# Mutating a nanobody against a rhodanese domain-containing protein

The target is a rhodanese domain-containing protein: MPQTITKGYKALLAEAEAVVETLSVDQAQALLGRDDVVFVDLRDPRELEREGRMPEAFHCPRGMLEFWIDPESPYAKPVFQQDKRFVFFCAGGWRSALAAKAAQEMGLKPVAHMAGGFGAWKKAGAPFDAAEPRDPASKATA

The starting nanobody, numbered sequentially along its chain, is: DVQLQASGGGSVQAGGSLRLSCVASQNIYSFSNVGWYRQVPGSQRERVALIIKDRTYYAGSVEGRFTISRDNAKNSIYLQMNNLKPEDSAVYYCRAAKRREYWGQGTQVTVSS

Modelled complex:
Amino acid sequence: MPQTITKGYKALLAEAEAVVETLSVDQAQALLGRDDVVFVDLRDPRELEREGRMPEAFHCPRGMLEFWIDPESPYAKPVFQQDKRFVFFCAGGWRSALAAKAAQEMGLKPVAHMAGGFGAWKKAGAPFDAAEPRDPASKATA
Amino acid sequence: DVQLQASGGGSVQAGGSLRLSCVASQNIYSFSNVGWYRQVPGSQRERVALIIKDRTYYAGSVEGRFTISRDNAKNSIYLQMNNLKPEDSAVYYCRAAKRREYWGQGTQVTVSS
Repeated sequence: MPQTITKGYKALLAEAEAVVETLSVDQAQALLGRDDVVFVDLRDPRELEREGRMPEAFHCPRGMLEFWIDPESPYAKPVFQQDKRFVFFCAGGWRSALAAKAAQEMGLKPVAHMAGGFGAWKKAGAPFDAAEPRDPASKATA
Repeated sequence: DVQLQASGGGSVQAGGSLRLSCVASQNIYSFSNVGWYRQVPGSQRERVALIIKDRTYYAGSVEGRFTISRDNAKNSIYLQMNNLKPEDSAVYYCRAAKRREYWGQGTQVTVSS
């Protein structure tokens, strides 16, 4: 028989949401352009290529996050070695909730995540940089 | 402590133009997020146009008709509004943000059909 999953993703999300600061899109928009805030885009690179980008966000794919945060890692990134507020987001808010909890446990504070992710950001009409077309035929296949 | 003064509103016929101005009480060179919002009574403020560093962003309803600009030497933010429509009637507010956000008092734009 396959392994029995005894703690599902809904339970993990509930635990994360209980301890992580959650921002709405409106609250996150108010922070855009602030020099004491870093938005961290946890999406896969193909999601950015397809859906566009939040202005000024630092791209850190979820799978690398802990290794980019930790200054003892060979993959550490200087952006995480700053005394700033970090706001994590992904496409819909699930990856970012879990990631924000993990980052808090590592000592990356203060950190928050944006509920609804980049999908809600675009639906609200928030500013974003559109995906760059590779050629005219690519635009036609949308 | 930064004060923003919005002006340039008024009444105009549909298809007309207006230019809004927002003057800051101090230097705003370092403000990376400046822009214009609008509000009709009973609704939330909505974004009209932003400058974020060197890029501009427009609400879909105004794209191609409105142009945001800034003049750092004059501590000013502008909104050129062309081909105005009755649905553009609102109070227009300027905003500037860095460590905190600052809002102008608003200027009324009324577009008659």

Nothing here was measured in an assay; all structures and effects on binding are a model's predictions.

## 1. R to K at position 99

Is R to K at binder position 99, in CDR3, predicted to favour or disfavour binding?

It does neither, so the starting design remains the baseline. Binder R99 has a backbone hydrogen bond with target R34, and K99 bonds this way with target R34 and D35. Backbone bonding plausibly depends little on which positive side chain is present.

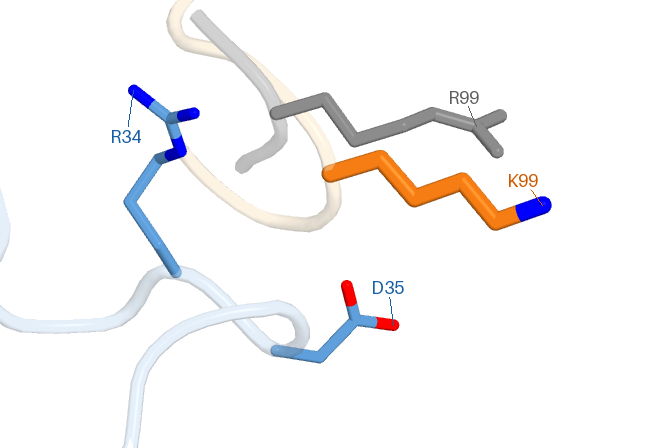
R to K at position 99 beside target R34 and D35, with the old side chain gray, the new one orange and target residues blue. Here and below, any dashes link polar atoms that lie close in one sampled model; the text goes by what most predictions agree on, which may be fewer bonds.

## 2. Y to F at position 57

Would a design with Y to F at position 57, in CDR2, be preferred over the baseline?

No, the baseline is predicted to bind far better and stays. Binder Y57 rests against target P55, P127, F128 and D129 and hydrogen bonds to D129. With F57, the binder cannot be reliably placed on the target. F keeps the ring but lacks the hydroxyl, which suggests that the hydrogen bond matters.

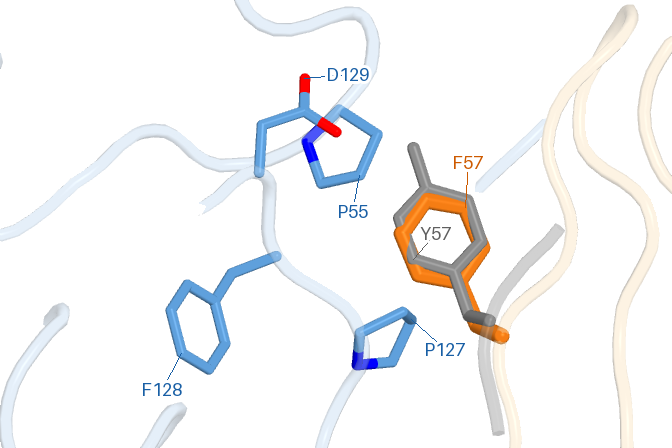
Y to F at position 57, with target P55, P127, F128 and D129.

## 3. Y to N at position 57

Does the nanobody bind better in the model with Y to N at position 57?

No, far worse, and Y57 is retained. Its contacts with target P55 and P127 through D129 give way to an uncertain binding geometry. N can form hydrogen bonds, but it is probably too short to reach target D129 while covering the prolines.

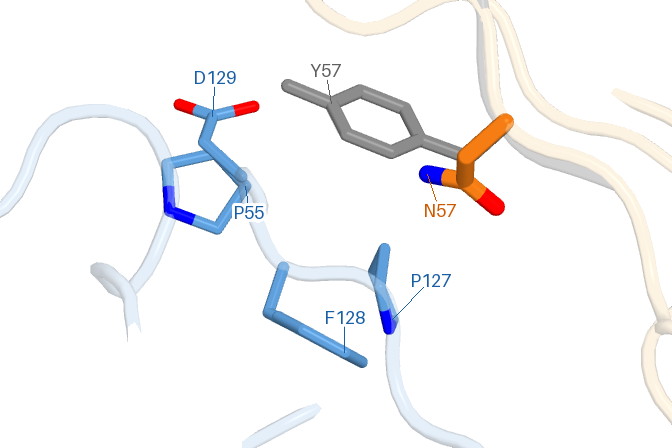
Y to N at position 57, overlaid on the baseline pose, with target P55, P127, F128 and D129.

## 4. K to D at position 98

Assume K to D is introduced at position 98, in CDR3. Is binding predicted to drop?

Yes, steeply, so the baseline stands. Binder K98 lies against target D35, whereas the D98 design yields no dependable complex. A negative charge beside that acidic residue is likely to be repelled.

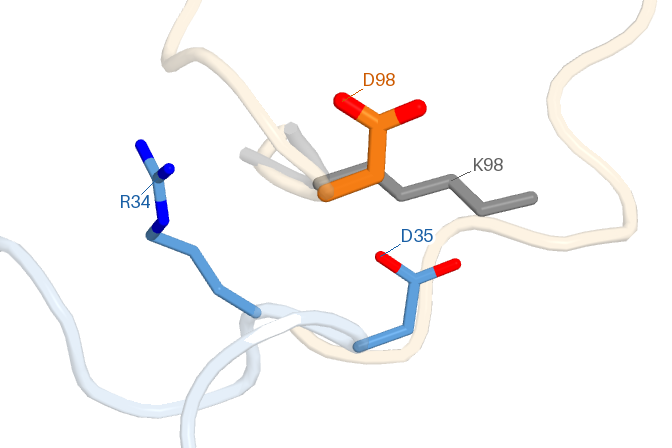
K to D at position 98, with target R34 and D35.

## 5. L to Y at position 50

Does L to Y at position 50, in CDR2, favour or disfavour predicted binding?

It strongly disfavours it, and the mutation is dropped. Binder L50 sits against target P127, but with Y50 the model finds no convincing arrangement. The larger, more rigid side chain may not fit this spot.

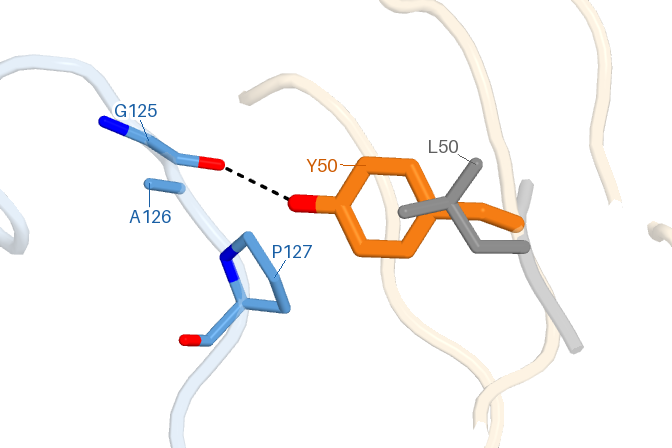
L to Y at position 50, with target G125, A126 and P127.

## 6. N to L at position 33

Would N to L at binder position 33, in CDR1, be preferred for engaging the target?

Yes, it is predicted to bind better and becomes the baseline. Binder N33 hydrogen bonds to the backbone of target L32 and touches G33. L33 gives up that bond and nestles against both residues, suggesting that a nonpolar side chain suits this patch.

Elsewhere, binder A97 meets target G33, and binder R99 gains contact and a salt bridge with target D36. Binder L50 loosens from target P127, and binder I52 leaves target L32.

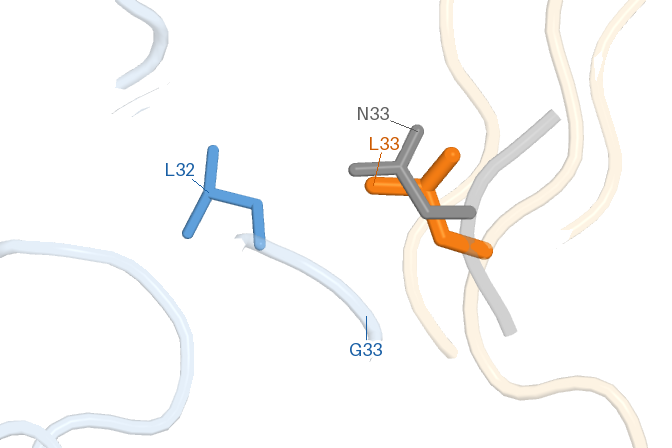
N to L at position 33, with target L32 and G33.

## 7. R to T at position 55

Is the nanobody expected to bind better with R to T at its position 55, in CDR2?

No, worse, so R55 stays. Binder R55 lies against target D129 and forms a salt bridge with it, while the short, neutral T55 makes no consistent contact. Binder R99 also loses its contact and salt bridge with target D36. The missing charge pairing is a likely cause.

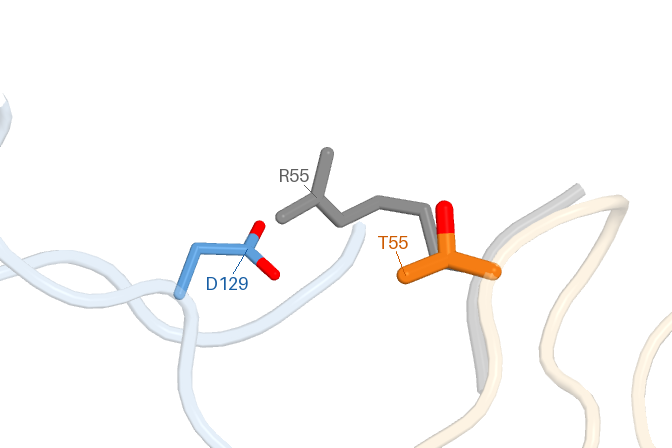
R to T at position 55, with target D129.

## 8. K to N at position 53

Suppose K to N is introduced at position 53, in CDR2. Is binding predicted to drop?

Yes, it is, and the baseline keeps K53. In the baseline, this residue contacts target E56 and forms a salt bridge with it, but N53 only grazes E56. The salt bridge from binder R99 to target D36 also disappears. A long, positive side chain appears to suit the acidic E56 better than a short amide does.

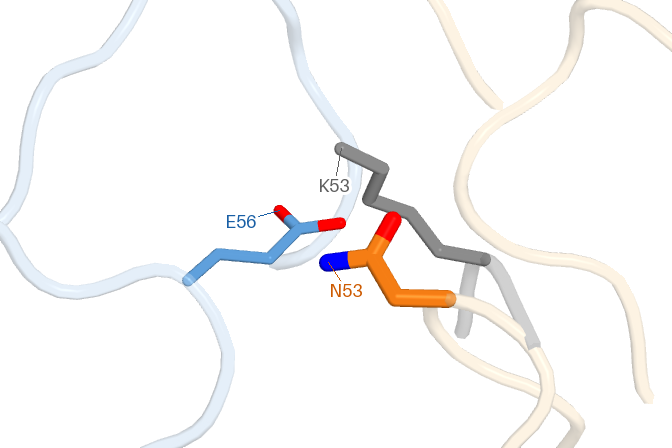
K to N at position 53, with target E56.

## 9. L to F at position 50

Is L to F at binder position 50 expected to favour or disfavour binding?

It strongly disfavours predicted binding and is not kept. Binder L50 now only brushes target P127, and F50 makes fuller contact. However, the binder's framework residue R47 loses its hydrogen bond to the target G125 backbone and its contact with P127. It instead forms a salt bridge with target D26 and touches and hydrogen bonds to Q29. Binder L33 also loses target G33.

Taken with the Y50 result, this suggests that an aromatic ring here disturbs the surrounding interface, even when its own contact improves.

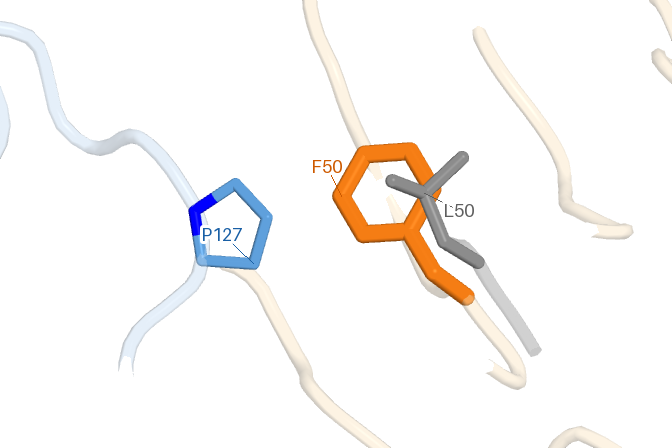
L to F at position 50, with target P127.

## 10. Y to R at position 57

Would a design with Y to R at position 57 be preferred over the baseline?

No, the baseline has far better predicted binding and is retained. Binder Y57 spans target P55, P127, F128 and D129, whereas the R57 design has no trustworthy placement. R could in principle pair with target D129, but it probably cannot replace an aromatic ring lying against prolines.

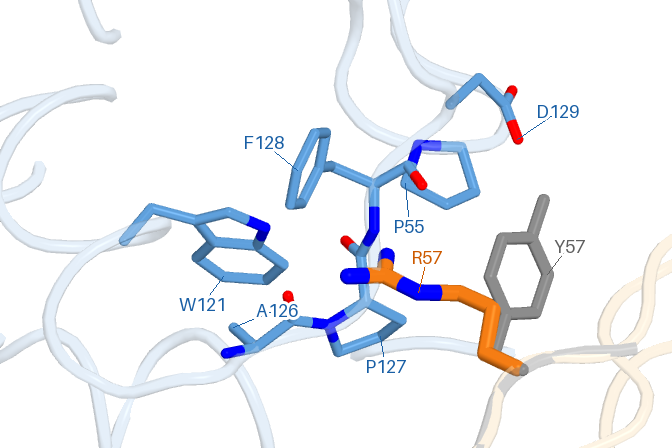
Y to R at position 57, overlaid on the baseline pose, with target P55, W121 and A126 through D129.

## 11. E to D at position 101

Does the nanobody bind better in the model with E to D at position 101, in CDR3?

Yes, and D101 joins L33 in the baseline. Binder E101 makes glancing contact with target A30, and the shorter D101 lightly touches both A30 and R34. Meanwhile, binder R99 loses its salt bridge with target D36. An acid near the positive target R34 may help, but these faint contacts do not clearly explain the gain.

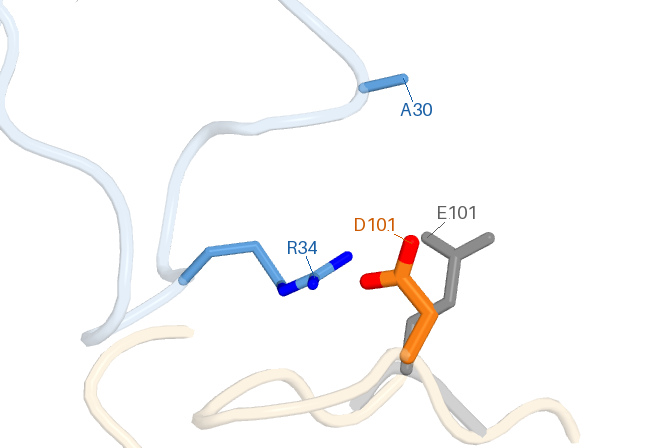
E to D at position 101, with target A30 and R34.

## 12. Y to R at position 57, alongside D101

Assume Y to R at position 57 is introduced into this new baseline. Is binding predicted to drop?

Yes, sharply again, so Y57 remains. Its ring contacts and hydrogen bond to target D129 are present in the baseline, while R57 leaves the complex poorly defined. The change in CDR3 evidently does not compensate.

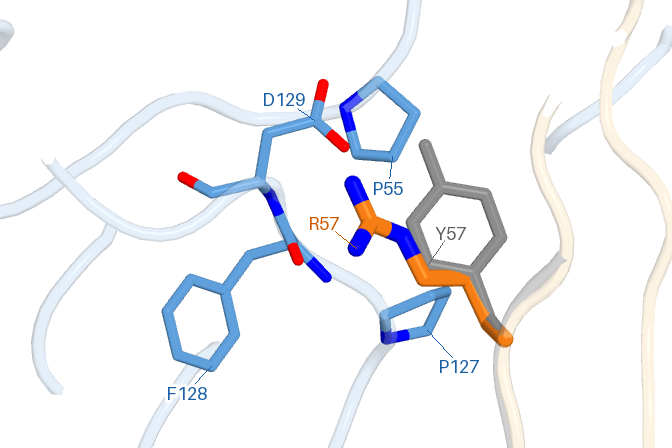
Y to R at position 57, overlaid on the baseline pose, with target P55, P127, F128 and D129.

## 13. R to E at position 55

Does R to E at binder position 55 favour or disfavour modelled binding?

It heavily disfavours it, and the baseline is unchanged. The contact and salt bridge between binder R55 and target D129 vanish, and E55 finds no stable partner, although binder I52 regains target L32. Neutral T was worse than its baseline and negative E is far worse, consistent with repulsion adding to lost attraction.

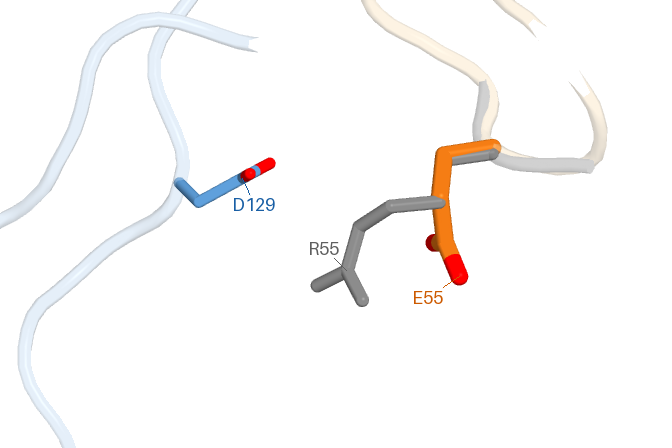
R to E at position 55, with target D129.

## 14. L to A at position 33

Would L to A at binder position 33 be preferred for engaging the target?

Yes, it is predicted to bind better, and A33 is carried forward. Binder L33 contacts target L32 and G33. A33 keeps only G33, while binder I52 returns to target L32. Since L improves on N and A improves on L, the site seems to prefer a nonpolar residue, with a small one perhaps letting its neighbours settle closer.

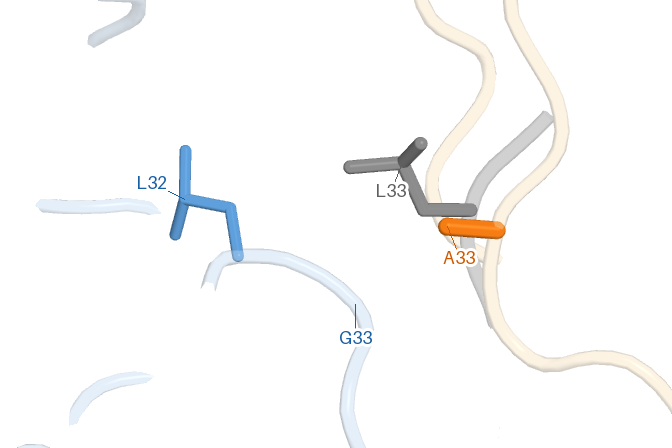
L to A at position 33, with target L32 and G33.

## 15. K to R at position 98

Is the nanobody predicted to bind better with K to R at position 98?

No, about the same, so K98 stays. Both binder residues make a backbone-to-backbone hydrogen bond with target D35, though R98 lacks the additional packing of K98. Given the large loss with D98, this position seems to accept either positive residue while rejecting an acid.

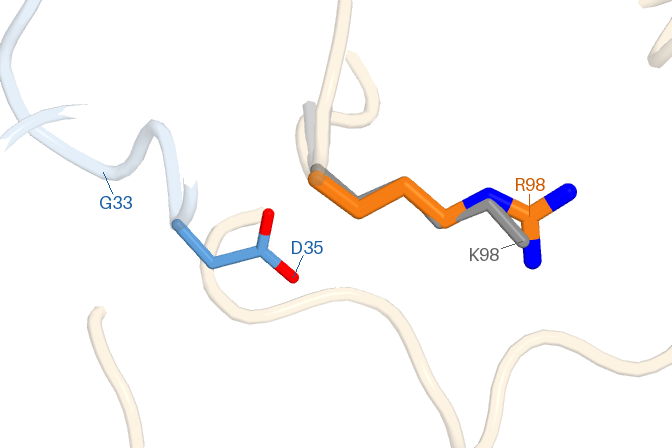
K to R at position 98, with target G33 and D35.

## What the predictions favour

The best design is design 14, which carries N to A at position 33 and E to D at position 101. It is predicted to bind far better than the starting nanobody, with a confidently modelled interface.

Its sequence is: DVQLQASGGGSVQAGGSLRLSCVASQNIYSFSAVGWYRQVPGSQRERVALIIKDRTYYAGSVEGRFTISRDNAKNSIYLQMNNLKPEDSAVYYCRAAKRRDYWGQGTQVTVSS

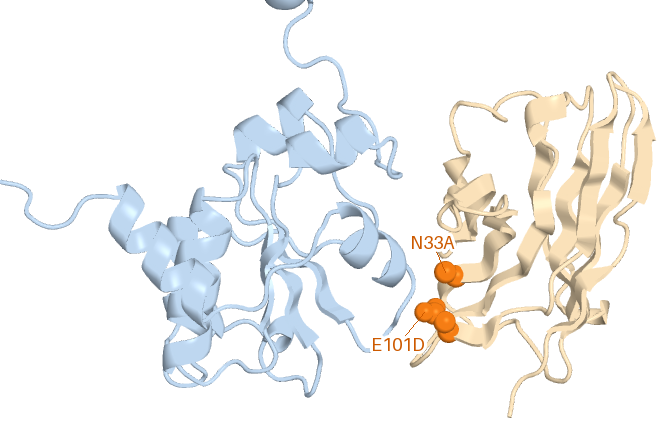
The whole final complex, with the target pale blue, the binder pale orange and side chains that differ from the start as orange spheres.

The predictions favour a binder that meets this mostly loop-built site with an aromatic ring and complementary charges. In CDR2, Y57 lies against target P55 and P127 and hydrogen bonds to D129, apparently needing both its ring and its hydroxyl. Long, positive side chains at binder positions 53 and 55 pair with target E56 and D129, respectively.

Around target L32 and G33, modest nonpolar residues are favoured: binder A33 meets G33, while L50 and I52 meet L32. Binder R47 hydrogen bonds to the target backbone at G125, and R95 does so at A30 and L32, although R47, I52 and R95 were never varied. In CDR3, positions 98 and 99 make backbone hydrogen bonds and tolerate K or R. The short acid D101 is preferred over E and forms a salt bridge with target R34 in the final complex.

The predictions argue against replacing binder Y57, placing an aromatic ring at position 50, removing the positive charge at 53 or 55, and putting an acid at 55 or 98, where it would face one of the target's own.